Side-chain edits in a minibinder directed at a Burkholderiales DUF4410 protein

A tyrosine on a β-strand of the target, a DUF4410 domain-containing protein from Burkholderiales, lay against three side chains of the starting binder, a 63-residue protein with three helices. All structures and binding outcomes described here were computed, and none was measured.

Target sequence: MRHLLSATLLVFPLLVNAQDPADATKAQPATKLESFSARTGIVIVKGYSTIGVVNGLGRVSIDVREFRDASNPKSAQYGVSFEVKESGRLERENTSFIDEDEIDSLIRGLDYISKIERNVTTLGNFEAQYKTKGDLSMTVFSGSGGEISLAVSSGRIGKASAYLKLADAEKIRTFLSEAKSVISKAKAAGK

Starting binder: MTEEELLFMMTHKLKFYFPGIDLESARELAKKKIKSYRSAGITDLEDILDDFLEELDEYEKSQ

This is the structural model for those sequences.
Amino acid sequence: MRHLLSATLLVFPLLVNAQDPADATKAQPATKLESFSARTGIVIVKGYSTIGVVNGLGRVSIDVREFRDASNPKSAQYGVSFEVKESGRLERENTSFIDEDEIDSLIRGLDYISKIERNVTTLGNFEAQYKTKGDLSMTVFSGSGGEISLAVSSGRIGKASAYLKLADAEKIRTFLSEAKSVISKAKAAGK
Amino acid sequence: MTEEELLFMMTHKLKFYFPGIDLESARELAKKKIKSYRSAGITDLEDILDDFLEELDEYEKSQ
């Protein structure tokens, strides 16, 4: 009698309620950058500059974005993008857009997360998560003992995740502040 | 990569794929999965993570 052995076939014993698959009726884009780039019948000029990269288990790259209608060149939409590359054989990646007017709130969320301590609650466990309109999320939770303890995810279902040191939240915050300066200069140049 | 970091990553992914699971239950399931991979002879932590992520990808496709 031969045993069937599959080292890669493992049973997940916990089945939670099946998530109702979203009826993928066409939703409006969650960000102004995405709405701008979805327009048809115009030439869209996409300018960008990479502000910085944070490496860990995976990679986060932060770019400034400028989307401009070629036929109306004084009108442009600004913000940043986060490209999240997951480590591993699947090589998952995804990009989240952050509109210019959301950057300050993301900075404030990162400030809180970068300083979080176990005594934030008297309860036994905690999770702290900041989510953006463009499906970027940043998560810390209790019980993390290693240096890599900040999760950065892009995509509604966590399509791509990178795992960073908690101190990397401050690097990301600094890059976002630099991005605001770059955007301000680009707007002044384009008057 | 440390075992604590592997556990953090696996726990985080479980909470995305099973949104009703609480943190403690996700962590315990991740521990059980690590033990199962080790019993199957997969002991390198990066290989465990890769096999786990592939198993989750297959689960997602079956939904």

The binder's first helix lay across target strands bearing that tyrosine, Tyr163, and Phe141. Its third helix faced the target loop from Glu86 to Arg92, and several of its side chains met Phe12 in the target's N-terminal helix. Each design was made from, and compared with, the best one so far, termed the baseline.

Design 1. Met1Trp/Leu53Tyr replaced a methionine resting on target Leu57 and a helix 3 leucine that grazed target Glu86, Ser87 and Leu90. The pair was predicted to strongly disfavor binding. Trp1 still met Leu57 and Tyr53 leaned on Glu86, while binder Glu5 lost its hydrogen bonds to the target backbone. The larger rings may have unsettled the fit, but their effects could not be separated.

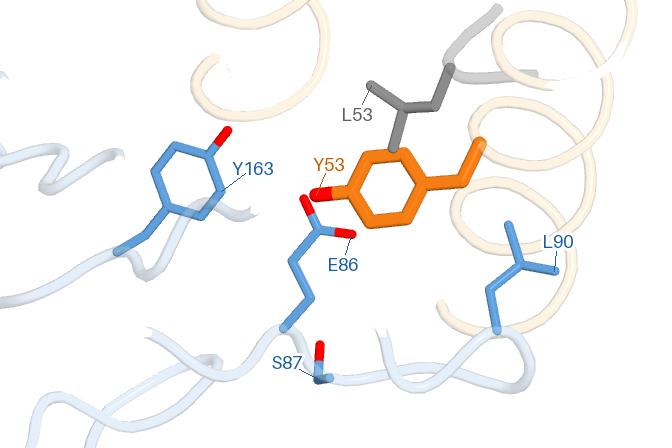
Leu53Tyr beside target Glu86, Ser87, Leu90 and Tyr163, with the old side chain gray, the new one orange and target residues blue. The close-ups each come from a single predicted structure, whose polar contacts are dashed; only those that persist from model to model count as bonds in the text.

Design 2. Lys13Met removed a helix 1 charge that, although near target Arg92, formed a salt bridge with target Glu86 and a hydrogen bond to the Gly158 backbone. The variant was modelled as a severely compromised binder, and no reliable complex emerged. Methionine has a similar reach but no amino group, suggesting that those polar bonds mattered.

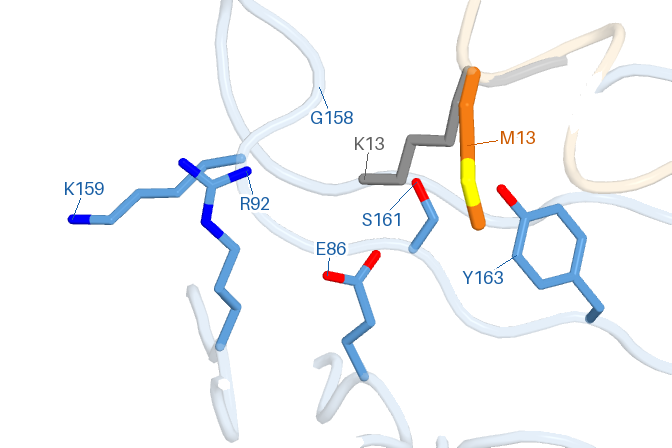
Lys13Met laid onto the baseline pose, with target Glu86, Arg92 and Gly158.

Design 3. Met1Val/Glu5Tyr altered the contact with target Leu57 and a helix 1 glutamate hydrogen-bonded to the backbone of target Glu147 and Ile148. The edits lowered predicted affinity. The binder adopted a different pose, in which neither new residue held a steady contact. Either the shorter valine or the bulky, uncharged tyrosine could have been responsible.

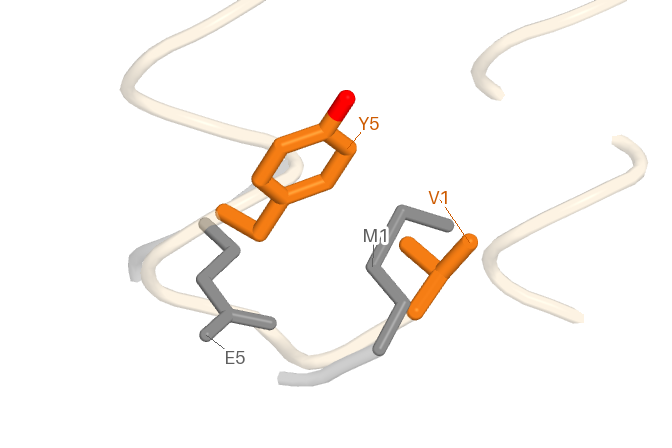
Met1Val/Glu5Tyr, with the old binder laid onto the new pose and no target residue near enough to draw.

Design 4. Glu4Met changed a helix 1 residue lying against target Gly145. It yielded a binder expected to grip the target far less firmly. Met4 touched Gly145 and Glu147, while binder Glu5 traded its backbone hydrogen bonds for contact with target Leu57. A long nonpolar chain may have been ill-suited to this polar loop.

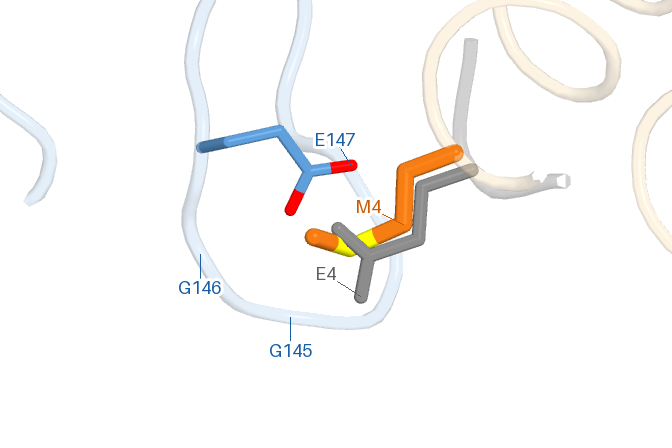
Glu4Met beside target Gly145, Gly146 and Glu147.

Design 5. Phe16Leu/Leu56Asn replaced a helix 1 ring nestled against target Ser153, Ile157 and Gly158, and a helix 3 leucine touching target Phe12. The computed verdict was strongly unfavorable, and the binder could not be placed with confidence. Both edits reduced nonpolar surface, and this design alone could not distinguish between them.

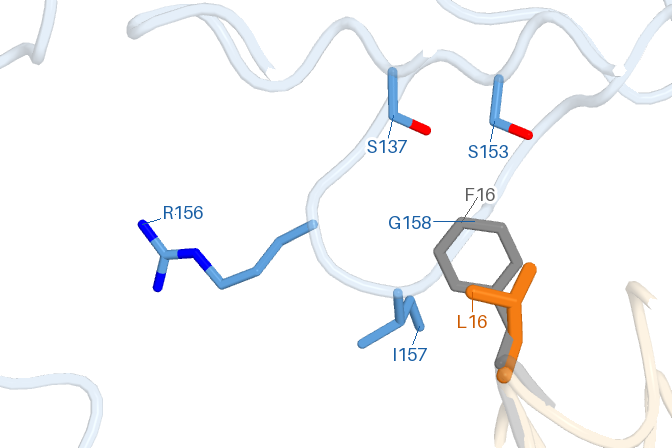
Phe16Leu laid onto the baseline pose, with target Ser153, Ile157 and Gly158.

Design 6. Glu5Asp/Leu49Tyr shortened the glutamate bonded to the backbone of target Glu147 and Ile148, and replaced a helix 3 leucine with no steady target contact. The pair was predicted to favor binding and was carried forward. Asp5 rested on target Leu57, so the former backbone bonds were evidently dispensable. Tyr49 lay against target Glu86 and hydrogen-bonded to it, while binder Asp50 and Leu53 gained contacts along the same loop. Firmer attachment there was a plausible cause, although neither edit was tested alone.

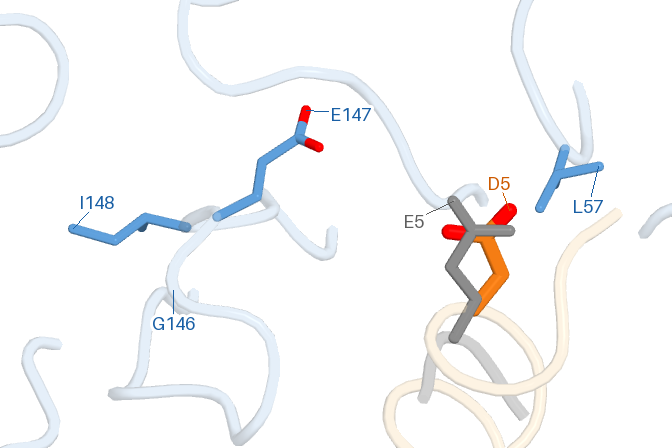
Glu5Asp with target Leu57, Gly146, Glu147 and Ile148.

Design 7. Phe16Tyr added a hydroxyl to the ring beside target Ser153, Ile157 and Gly158. The variant behaved as a weaker binder in the prediction. Tyr16 kept those neighbors, reached target Arg156 and hydrogen-bonded to the Gly155 backbone. The added contacts did not explain the loss, though extra bulk or the cost of stripping water from the hydroxyl might have outweighed them.

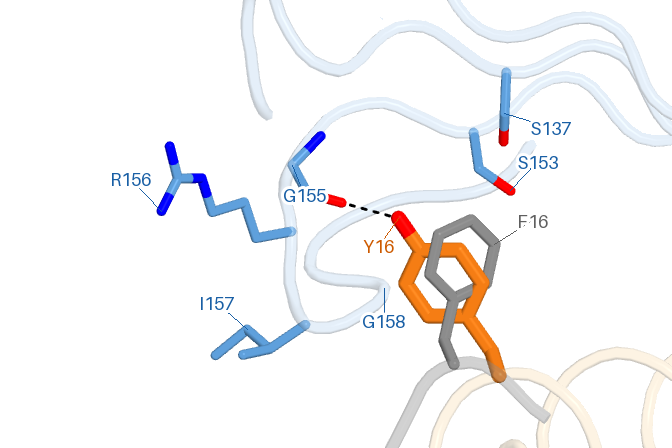
Phe16Tyr with target Ser153, Gly155, Arg156, Ile157 and Gly158.

Design 8. Glu4Ser/Glu46Gln neutralized two glutamates, one in helix 1 brushing target Gly145 and one in helix 3 just reaching target Ser87 and Gly88. The edits raised predicted affinity and entered the baseline. Ser4 hydrogen-bonded to target Glu147, while Gln46 settled against Ser87 and Gly88 and hydrogen-bonded to the serine. Neutral hydrogen-bond donors probably suited these loops, which carry acids of their own, but neither edit could be credited individually.

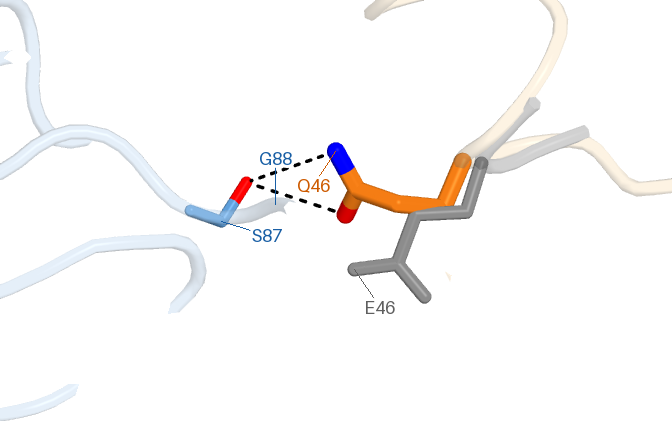
Glu46Gln beside target Ser87 and Gly88.

Design 9. Tyr17Trp/Gln63Tyr replaced a helix 1 tyrosine hydrogen-bonded to target Arg92 and the C-terminal glutamine, which had no steady partner. The resulting binder was predicted to grip less firmly. Neither new ring engaged the target consistently, and binder Lys33 and Phe52 lost touch with target Phe12. Loss of the hydroxyl that could accept a bond from Arg92 may have contributed.

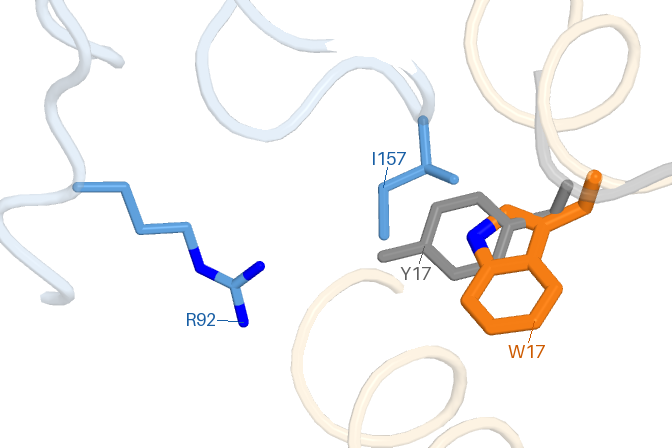
Tyr17Trp with target Arg92 and Ile157.

Design 10. Lys32Arg kept the positive charge at a helix 2 position with no persistent target contact. The modelled verdict was strongly unfavorable. In an altered pose, Arg32 formed a salt bridge with target Glu127 and lay against Phe141 and Tyr163, the surface normally covered by helix 1. The new contacts thus appeared to reflect a competing, poorer arrangement.

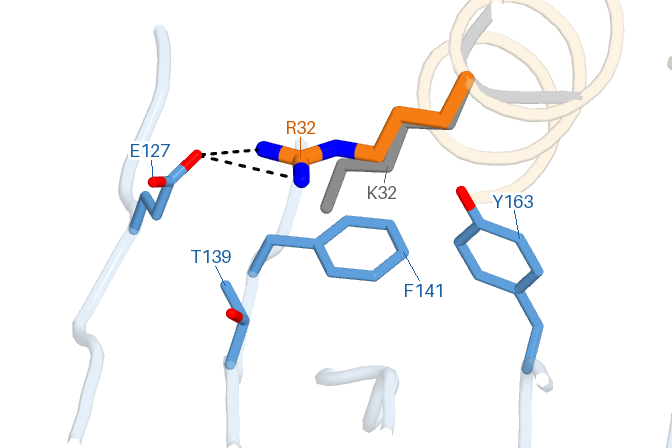
Lys32Arg, with the old binder laid onto the new pose, beside target Glu127, Phe141 and Tyr163.

Design 11. Met9Arg/Lys15Tyr changed two helix 1 residues, a methionine resting on target Tyr163 and a lysine paired with target Glu127. The edits were computed to disfavor binding heavily, and no dependable pose was found. One put a charge into a nonpolar contact and the other removed a salt bridge, so either could have been costly.

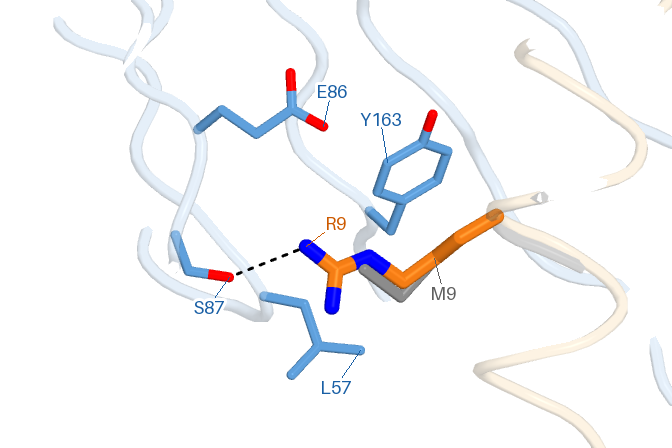
Met9Arg with target Leu57, Glu86, Ser87 and Tyr163.

Design 12. Phe8Gln replaced a helix 1 ring lying against target Phe141, Ser149 and Tyr163. The variant was modelled as roughly equivalent to the baseline and was not kept. Gln8 still touched Phe141 and hydrogen-bonded to Ser149, although binder His12 and Glu24 lost bonds to target Ser153 and Asn125. The new polar bond may have offset the lost aromatic surface.

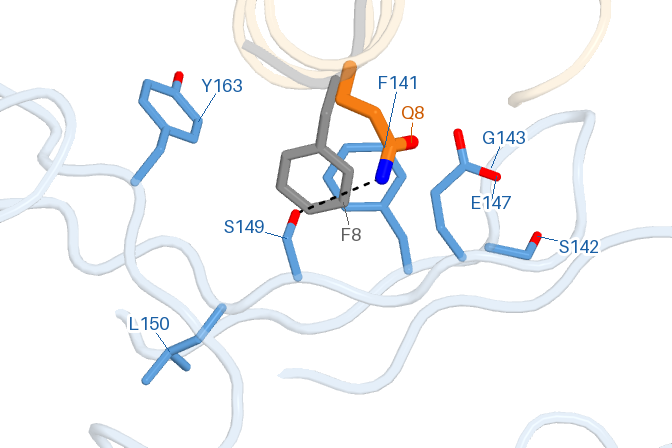
Phe8Gln with target Phe141, Ser149 and Tyr163.

Design 13. Phe16Leu, now on its own, again replaced the ring beside target Ser153, Ile157 and Gly158. It raised predicted affinity and was adopted. Leu16 rested against target Lys159 instead, and binder His12 lost its hydrogen bond to Ser153. The order of leucine, then phenylalanine, then tyrosine suggested that this loop preferred a compact nonpolar side chain. The result also cast suspicion on Leu56Asn in design 5, although the baseline had since changed.

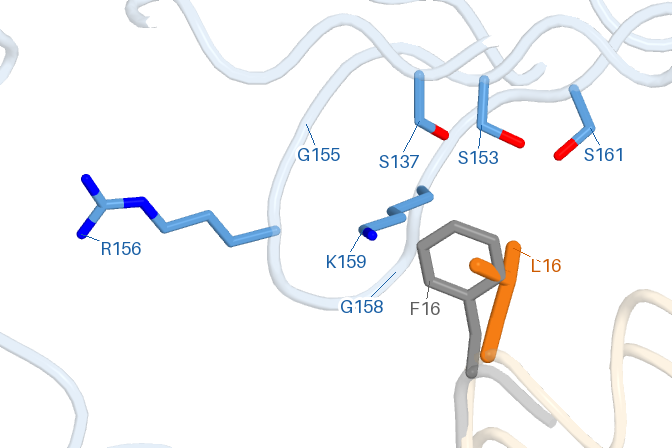
Phe16Leu with target Ser153, Gly158 and Lys159.

Design 14. Met9Ile altered the side chain lying between target Leu57 and Tyr163. It yielded a binder with a far weaker predicted grip. Ile9 retained both neighbors, but binder Gln46 lost its hold on target Ser87. These small shifts hardly explained so large a loss. Possibly the site needed an unbranched, flexible and uncharged chain.

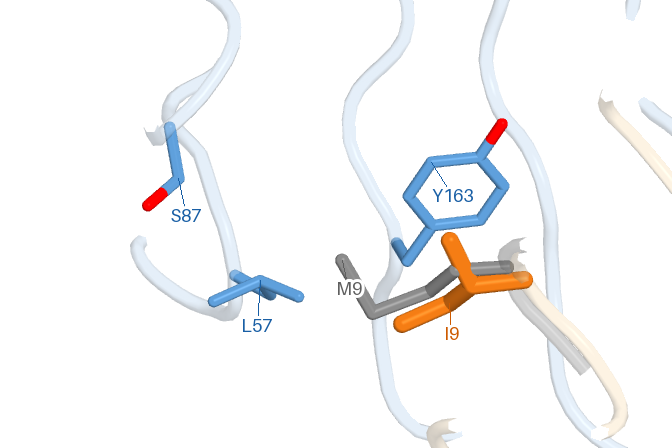
Met9Ile with target Leu57, Ser87 and Tyr163.

Design 15. Lys13Phe/Leu29Ile replaced the lysine bonded to target Glu86, Ser161 and the Lys159 backbone, and a helix 2 leucine against target Phe12 and Leu15. The predicted verdict was strongly unfavorable. The binder reoriented, leaving Phe13 without a steady partner and Ile29 on target Phe141 and Tyr163. As in design 2, losing the amino group was a likely cause, though Leu29Ile may have contributed.

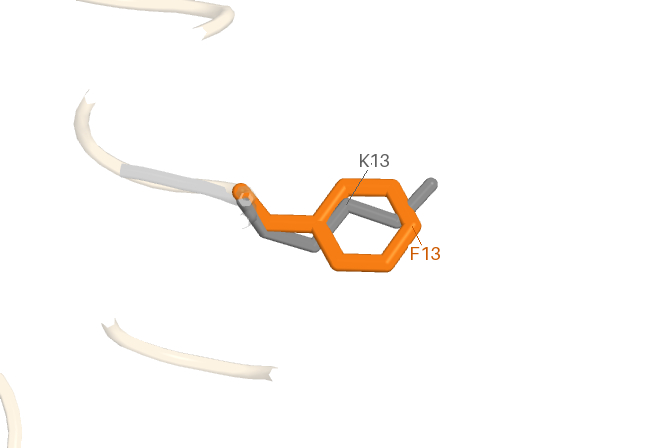
Lys13Phe, with the old binder laid onto the new pose and no target residue within drawing range.

Design 16. Glu55Leu removed a helix 3 glutamate that touched target Leu9 and Phe12 and hydrogen-bonded to the Leu9 backbone. Its computed influence on binding was about neutral, and the baseline stood. Leu55 made no lasting contact, while binder Tyr17 and Arg27 reached target Ile157 and Gly143. The glutamate's contacts therefore seemed to be worth little.

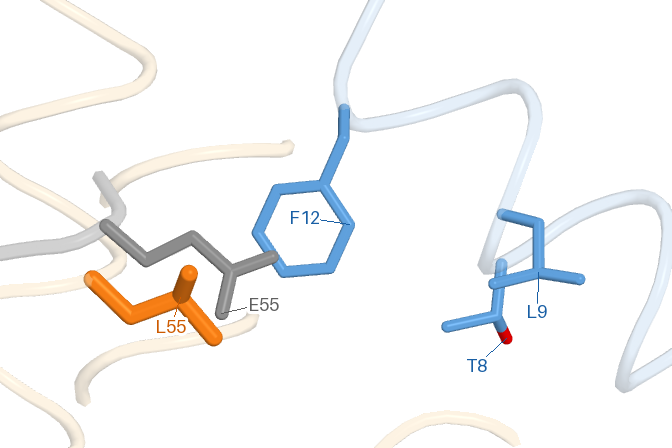
Glu55Leu with target Thr8, Leu9 and Phe12.

Design 17. Ser39Gly/Asp51Asn changed a helix 2 serine with no steady target contact and a helix 3 aspartate paired with target Arg89. The variant was predicted to bind about as well as the baseline and was not retained. Gly39 stayed clear of the target, Asn51 only skimmed target His3 and Arg89, and binder Asp47 also lost its salt bridge to Arg89. Binder Asp50 and Glu54 probably supplied enough countercharge.

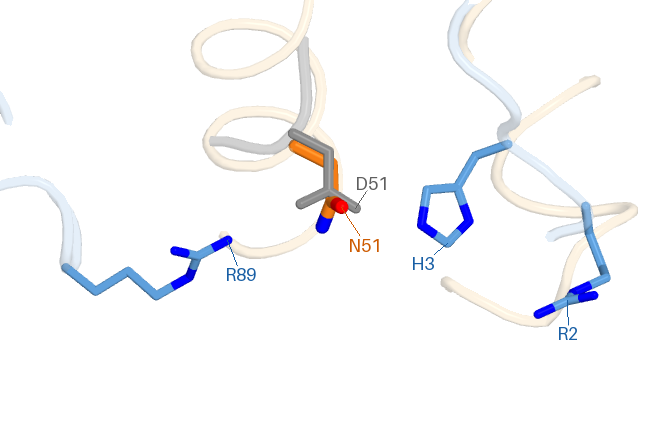
Asp51Asn with target Arg2, His3 and Arg89.

Design 18. Asp5Arg reversed the charge of the residue resting on target Leu57. It sharply lowered predicted affinity. The pose changed, and Arg5 found no stable partner. Together with the tyrosine variant, this suggested a preference for a small or acidic residue, perhaps partly because negative charge stabilizes the start of a helix.

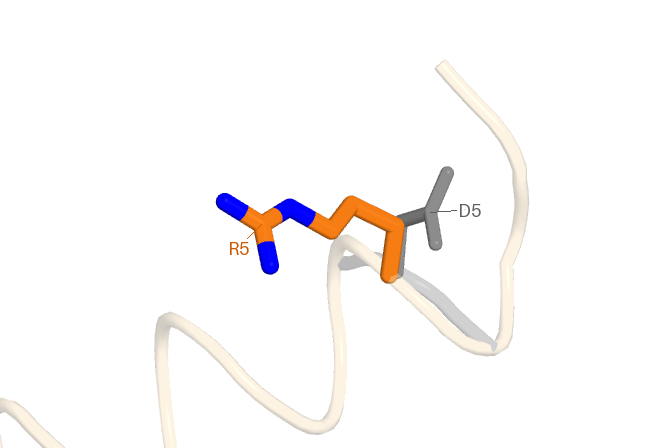
Asp5Arg, with the old binder laid onto the new pose and no target residue close enough to show.

Design 13 was the best overall. It carried Glu4Ser/Glu5Asp/Phe16Leu/Glu46Gln/Leu49Tyr, had a confidently modelled interface, and was predicted to bind far better than the starting design.

Final binder: MTESDLLFMMTHKLKLYFPGIDLESARELAKKKIKSYRSAGITDLQDIYDDFLEELDEYEKSQ

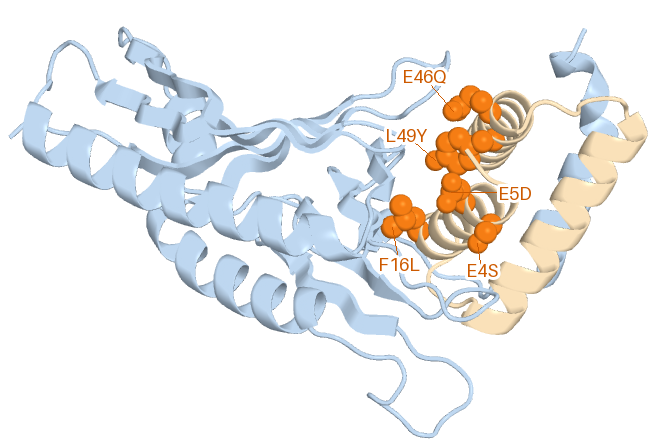
The final complex, with the target pale blue, the binder pale orange and side chains differing from the start as orange spheres.

For this target, the predictions favored a first helix covering target Phe141 and Tyr163, with flexible methionine at binder position 9, a compact leucine at 16 and lysine at 13 to meet target Glu86. His12 and Lys15 of the binder also lined this face but were never edited alone. Binder position 8 accepted either phenylalanine or glutamine.

Along the target loop from Glu86 to Arg92, the predictions favored neutral hydrogen-bonding side chains, namely binder Tyr17, Gln46 and Tyr49, although each was tested only alongside another edit. Acids faced target Arg89, but those at binder positions 51 and, near target Leu9, 55 appeared dispensable. Nonpolar binder residues, including Leu29 and Leu56, surrounded target Phe12, and small polar Ser4 and acidic Asp5 suited the start of helix 1.

The predictions argued against nonpolar residues at binder positions 4 and 13, isoleucine at 9, tyrosine at 16, and arginine at 5 or 32. Neither a conservative edit nor an added contact was a dependable guide to better modelled binding.